Biochemist: The target is a DUF317 domain-containing protein from Streptomyces.

Target sequence: MDAPTARNRPPTHPRIPAPPPPARLALRPPSFPPGPVCGAWWPRSDDLEAELPGLAEAFADQKSRVTRIASHRETWSTAPRTLRVPGHTVQAAWLVSGCDPHSIRLFSRNLRRWDLLVIPPDTVDTTAARLMTAAADPTNHLTASALMAAERRRLPGNDTQ

Starting nanobody, numbered sequentially: QVQLVESGGGLVQAGGSLRLSCAASGRTISNYNAGWFRQAPGKEREFVAAIAWIKGKTYYADSVKGRFTISRDNAKNTVYLQMNSLKPEDTAVYYCAASNIIGVPPDKAEFYTYWGQGTQVTVSS

Here is the predicted structure of the unmutated complex.
């Protein structure tokens, strides 16, 4: 006769929107020649509607209001055409080819463009930090996908490719 | 790009005060998070204090809270650590660090991109 096993889960409550957490972001200094990416973004989930507001706030703090994005459809759990952020909406273009699947392209009102490495949400802290540092390095010439591939080939603690 | 140079270390008696400075060159650090870490002989590097570039929020390790104050002077491109009520346990090499990575825990050294060479603080009993 088995002893019963009880599983206690916290109750699920109706959601009241919480303020978004700050984006985990690193950017190249603006004084250097452009590379394939100008930095990295490390979202906390694959839900772009949940994650974009924090990124947009980070750019607003730097006087760079994001109005449009382009990203690979497969990166995100949904693909809405518009996304709400504090104070405005962002138009999304969903690309299936001709773009790096590990990047997101952001546009400001003045048609400035920012290409960011998108680091998978479940990346461990030390790996994410290395990727963010590499993507924001002013000497970086690697694409978002090449940065991801280079990290997978790093020797210590992981010999598989 | 960003070079950090610490100064103000030295020998001080327990209960005394010392002010460390971290002068940045190459870029204005007003757009960077800054922090202080320390490492005593035979121990792991540990977080001491940080100041965020947006709104200037400060963070302290429990062991120094109430005794140490981090601040910055954007005009001088310098970060300071005022250390009061010093104890022999505060003896360590103190490192200034800075980062353009935002939105991450301020007490994790891996999120700091630029590091100074360190300055020795010795607190005698």

Structural biologist: All the structures and effects discussed here are model predictions, and none has been checked by experiment.

Biochemist: What does I101G/V104I/F111Q do in the nanobody's CDR3?

Structural biologist: It is predicted to be strongly deleterious. In the starting design, I101 rests against target M132, V104 against target R24, and F111 against target W42, D125 and A129. The variant cannot be placed reliably. Losing the isoleucine side chain and the aromatic ring probably removes useful nonpolar surface, so the starting design remains the parent sequence.

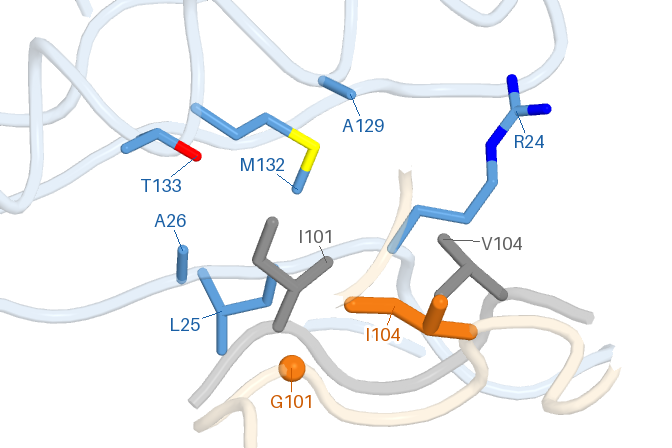
I101G and V104I laid onto the parent's pose near target R24, A129 and M132, with old side chains gray, new ones orange and target residues blue. These views use one predicted model apiece and draw its polar contacts as dashes; the discussion ignores those that don't recur across predictions.

Biochemist: How about I101L/I102M/G103Y?

Structural biologist: That ranks far worse, and its binding mode is uncertain. In the parent, binder I102 touches L25 on a target strand and hydrogen-bonds to it backbone to backbone, while the backbone of binder G103 bonds to target R44. With the main chain so close to the target, there may be little room for tyrosine.

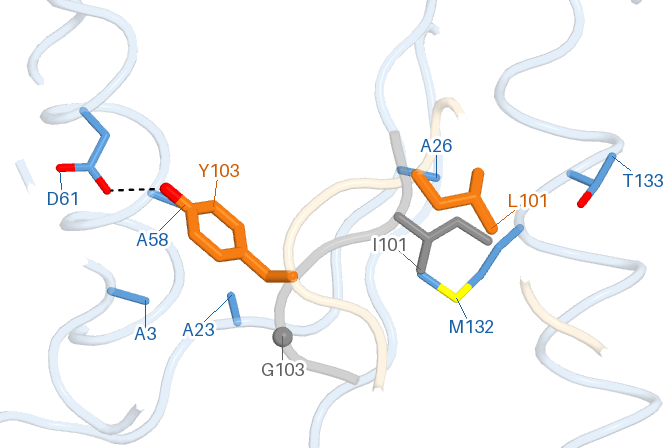
G103Y and I101L, shown with target A23, A26, D61 and M132.

Biochemist: And I102Q/G103Y/E110L?

Structural biologist: This combination is computed to be highly unfavorable, with no dependable placement. Leucine removes the charge of binder E110, which sits near the likewise negative target D125. Any relief is presumably outweighed by a polar glutamine beside target L25, the bulky tyrosine, or both.

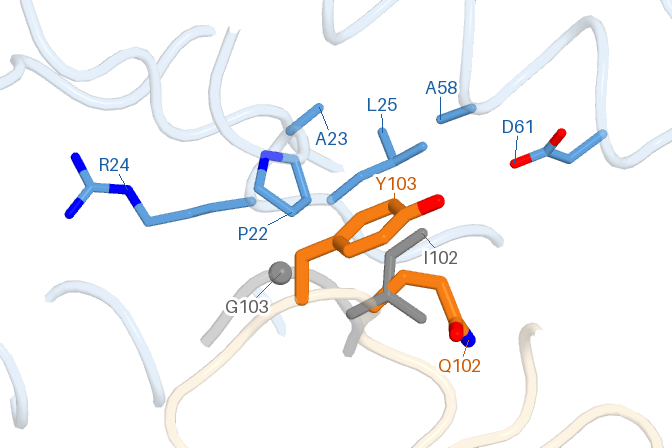
G103Y and I102Q overlaid on the parent's pose, near target A23, R24 and L25.

Biochemist: What happens with R27S/I54L/G103A, one substitution in each CDR?

Structural biologist: It is predicted to destabilize the complex severely, leaving the orientation unresolved. Binder R27 lies against target P29 and F32 and hydrogen-bonds to S31, a reach serine lacks. Binder I54 only grazes target D61. Even alanine may crowd position 103, but its effect cannot be separated from the loss of arginine.

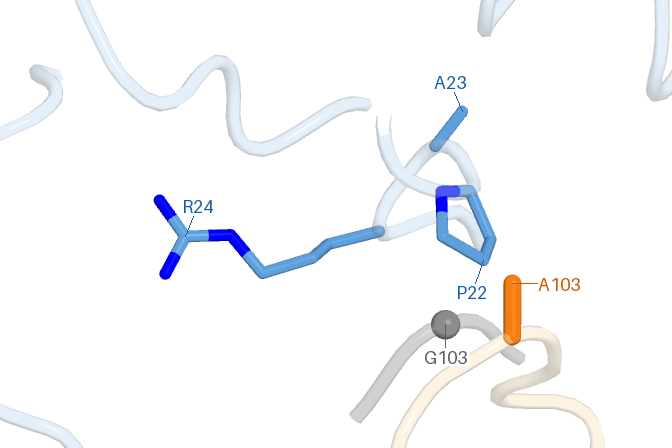
G103A superimposed on the parent's pose beside target P22, A23 and R24.

Biochemist: What about T28S/W53K/K55R?

Structural biologist: This variant ranks better and becomes the parent sequence. Binder position 28 in CDR1 and position 55 in CDR2 make no lasting contact before or after. Binder W53 brushes target Q62, and lysine gives up even that. The contacts do not explain the gain, though lysine may suit an exposed site better than tryptophan.

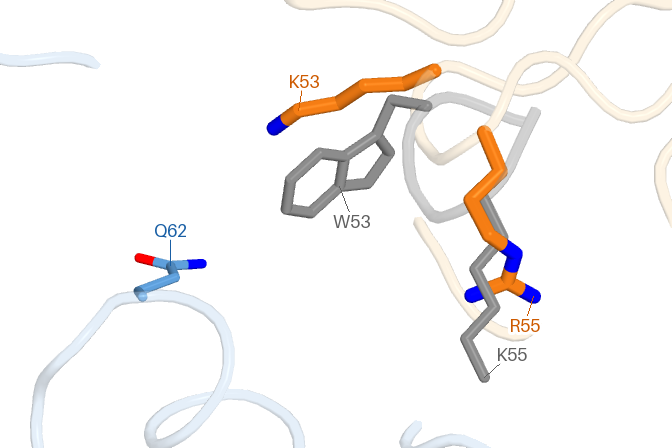
W53K and K55R, shown with target Q62.

Biochemist: What is the prediction for I102L/G103L/F111I?

Structural biologist: It is computed to be very unfavorable, and no clear arrangement emerges. All the new side chains are hydrophobic, so that property alone is evidently insufficient. Leucine changes the branching next to target L25 and adds bulk at 103, while isoleucine lacks the flat ring that meets target W42.

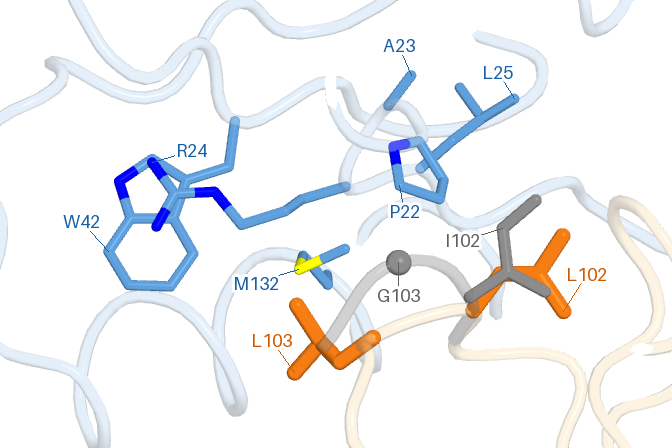
G103L and I102L, with target R24, L25, W42 and M132 nearby.

Biochemist: Suppose CDR3 becomes more acidic, with N100D/I101E/F111D?

Structural biologist: That is predicted to be highly deleterious, and the model cannot settle on a position for the nanobody. Binder N100 hydrogen-bonds to the backbone of target L27, and aspartate cannot donate such a bond as asparagine can. In the parent's arrangement, E101 would face the nonpolar target M132 and D111 would approach target D125, so buried charge and repulsion are plausible costs.

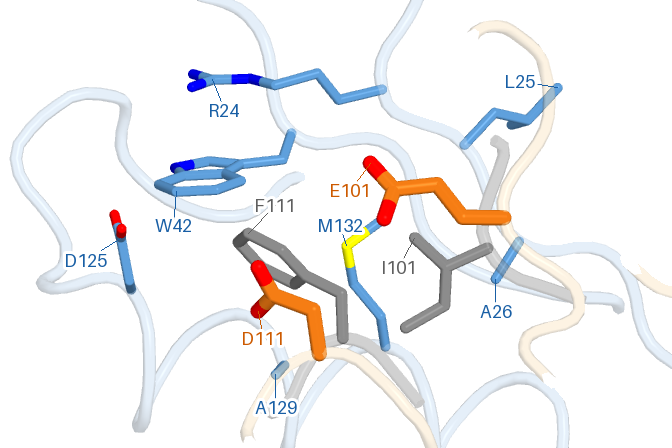
I101E and F111D placed on the parent's pose, near target W42, D125, A129 and M132.

Biochemist: How does E110V/F111Y fare?

Structural biologist: It is predicted to stabilize the complex, and both substitutions join the parent sequence. Binder E110 touches target T126 but brings its negative charge close to D125, whereas valine nestles against both of these helix residues without a charge. Y111 keeps the ring's contacts with target W42 and D125 but leaves A129, which binder I101 now reaches. Relief of repulsion is a reasonable explanation, although neither substitution is tested alone.

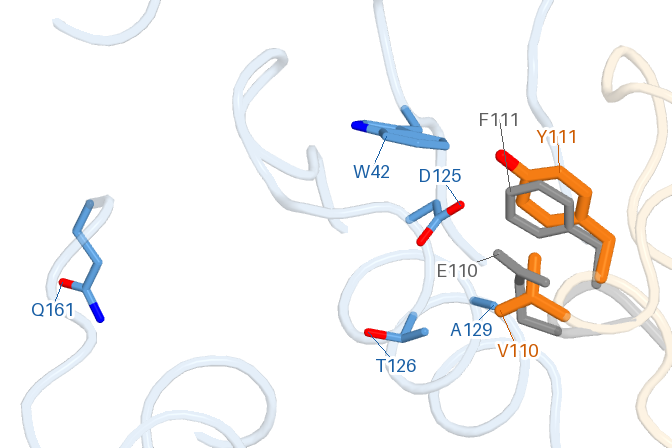
F111Y and E110V beside target W42, D125, T126 and A129.

Biochemist: What comes of Y111R/T113E?

Structural biologist: The pair ranks much worse, with no trustworthy docked structure. Arginine removes the aromatic ring next to target W42. In the current parent, CDR3 residue T113 both touches and hydrogen-bonds to target T133, and a longer, charged glutamate may be unable to reproduce that short-range fit.

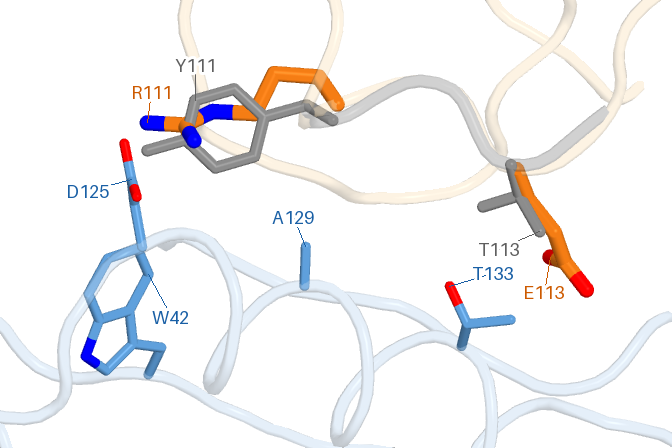
Y111R and T113E laid over the parent's pose, with target W42, D125 and T133.

Biochemist: And R27P/I101V/V110E, which restores the original glutamate?

Structural biologist: It is computed to be strongly unfavorable, and the nanobody shifts on the target. Proline loses the arginine's contacts with target P29 and F32. Binder V101 keeps target M132 but trades A129 for A26, and binder E110 leaves target D125 and T126, only skimming A129 and T133.

Other binder residues move too. Y111 exchanges target W42 and D125 for A129, and T113 loses its hydrogen bond to T133. Binder I54 now meets target P22 and binder V104 meets target W42, but those gains apparently do not compensate.

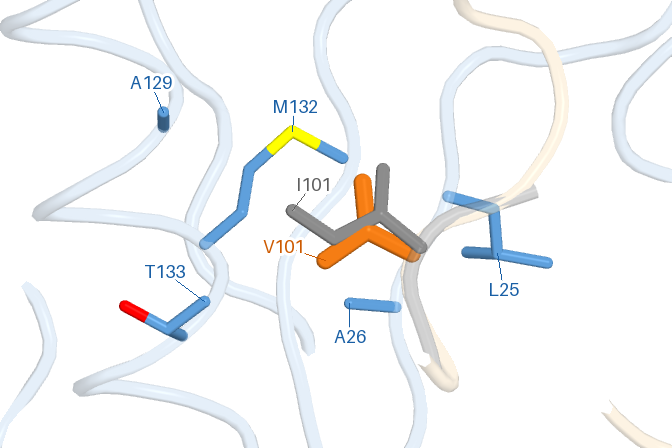
I101V among target L25, A26, A129 and M132.

Biochemist: What is the effect of G103W/V110P/T113L?

Structural biologist: It is predicted to destabilize the complex greatly, and its geometry is uncertain. Tryptophan puts a very large side chain where the binder's backbone meets target R44. Proline may distort CDR3 near target D125 and T126, and leucine has no hydroxyl to offer target T133. Any of these could contribute.

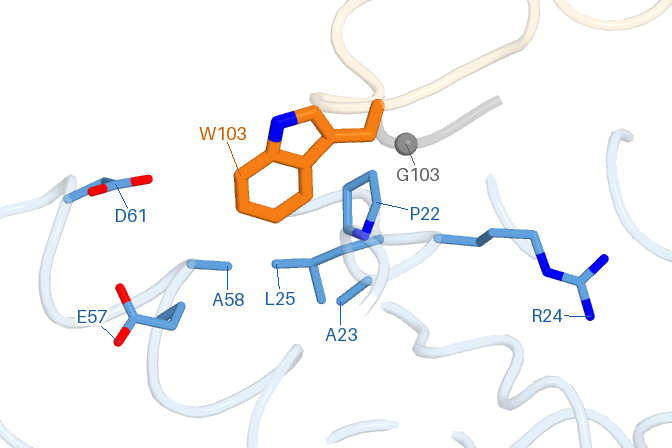
G103W overlaid on the parent's pose, near target A23, R24, E57 and D61.

Biochemist: How does A52L/I54T/S99T compare?

Structural biologist: It is predicted to be beneficial, so all three substitutions are carried forward. Binder positions 52 and 54 lie in CDR2 and 99 in CDR3, and none touches the target consistently with either residue. They might help support the loops' shape, but the contacts offer no explanation.

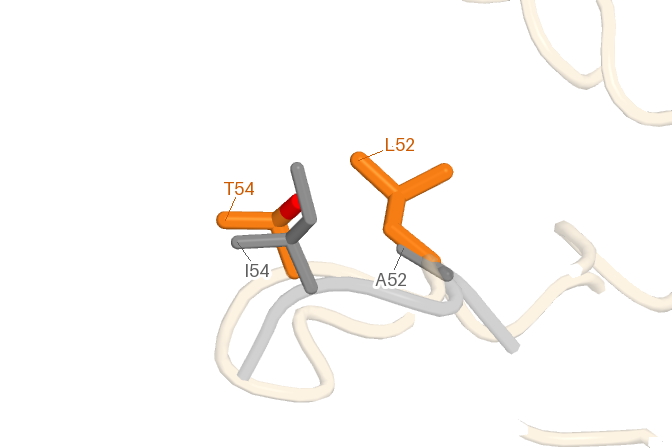
I54T and A52L, with no target residue close enough to be drawn.

Biochemist: What about R27Y/Y111R?

Structural biologist: This one ranks far worse. Binder R111 does form a salt bridge with target D125, but the contact with W42 is gone, and binder Y27 fails to take over the arginine's place against target P29 and F32. Binder I101 also loses target A129, V110 loses D125, and T113 loses its hydrogen bond to T133. An attractive charge pair seems unable to make up for so much lost fit.

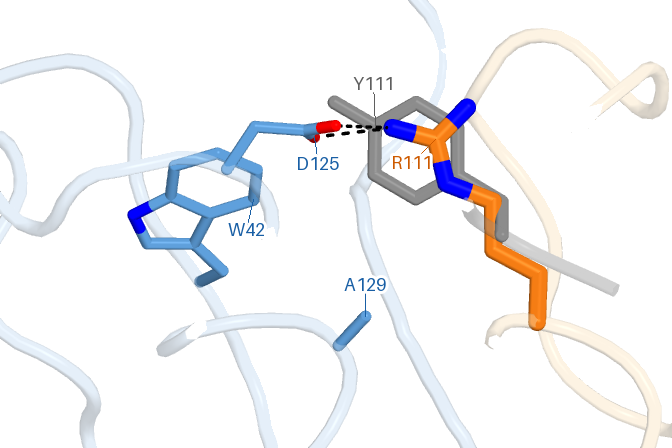
Y111R with target W42, D125 and A129.

Biochemist: What does I102M/V104D/T113Y give?

Structural biologist: It is computed to be very unfavorable, and the nanobody has no well-defined placement. Aspartate might seem a good partner for target R24, but binder V104 makes a nonpolar contact there that a carboxylate would not preserve. Methionine is more flexible than isoleucine against target L25, and tyrosine is much larger than threonine beside target T133, so the cause remains ambiguous.

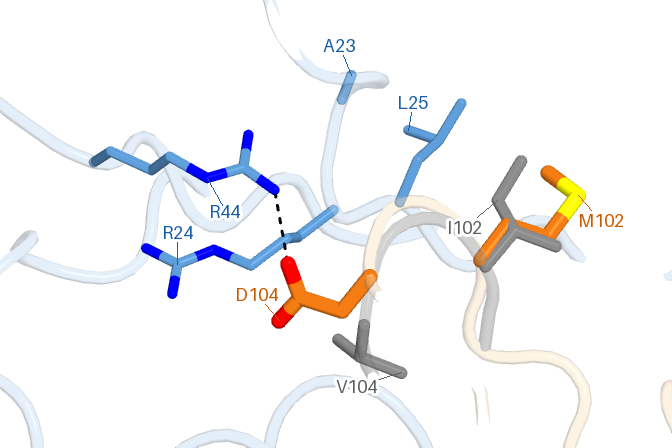
I102M and V104D near target R24, L25 and R44.

Biochemist: And the smaller side chains of R27N/I102V/Y111S?

Structural biologist: Together they are predicted to be severely deleterious, with no convincing binding mode. Each shortens a binder side chain that leans on the target: 27 on P29 and F32, 102 on L25, and 111 on W42 and D125. The combined loss of contact surface is a likely reason.

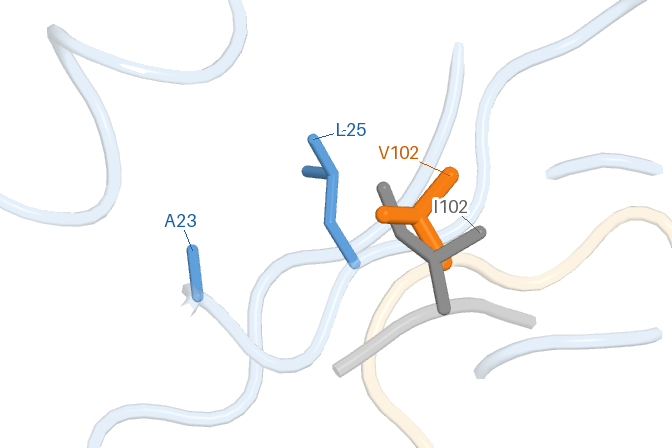
I102V superimposed on the parent's pose, beside target A23 and L25.

Biochemist: What happens with G103T/V104P/V110D?

Structural biologist: It ranks much worse, and the complex cannot be modeled with confidence. Threonine and proline both restrict the binder's backbone where it meets target R44 and R24. Aspartate at 110 would also return a negative charge to the neighborhood of target D125. The parent sequence is kept.

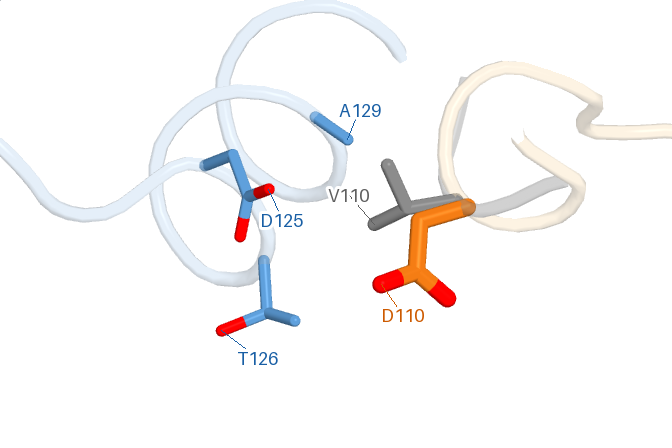
V110D laid onto the parent's pose, with target D125, T126 and A129.

Biochemist: Which design is best overall?

Structural biologist: The one combining T28S/W53K/K55R, E110V/F111Y and A52L/I54T/S99T. It ranks far better than the starting nanobody, and its interface is predicted with confidence.

Final sequence: QVQLVESGGGLVQAGGSLRLSCAASGRSISNYNAGWFRQAPGKEREFVAAILKTRGKTYYADSVKGRFTISRDNAKNTVYLQMNSLKPEDTAVYYCAATNIIGVPPDKAVYYTYWGQGTQVTVSS

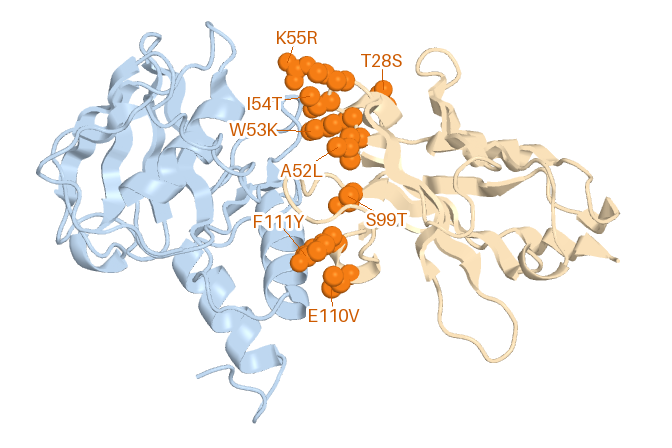
The whole final complex, with the target pale blue, the binder pale orange and side chains that differ from the start as orange spheres.

Biochemist: So what does this target want from a binder?

Structural biologist: The predictions favor an interface carried mainly by CDR3. Binder I101 supplies a branched nonpolar side chain for target A129 and M132, I102 pairs with the target strand at L25, G103 lets the backbone reach R44, and V104 lies against R24. Along the target helix, they favor a small uncharged valine at binder 110 for D125 and T126, an aromatic ring at 111 for W42 and D125, and threonine at 113 for T133. Outside CDR3, binder R27 covers target P29 and F32, and framework Q1 touches target P138.

They disfavor adding a side chain at 103, placing acids near target D125 or on the nonpolar contacts, and giving up R27 or the ring at 111. Since every substitution comes in company, these preferences are inferred from patterns across variants. The predicted gains come from reworking 110 and 111 together and from changing positions with little or no target contact, always with binder residues 101 to 104 left intact.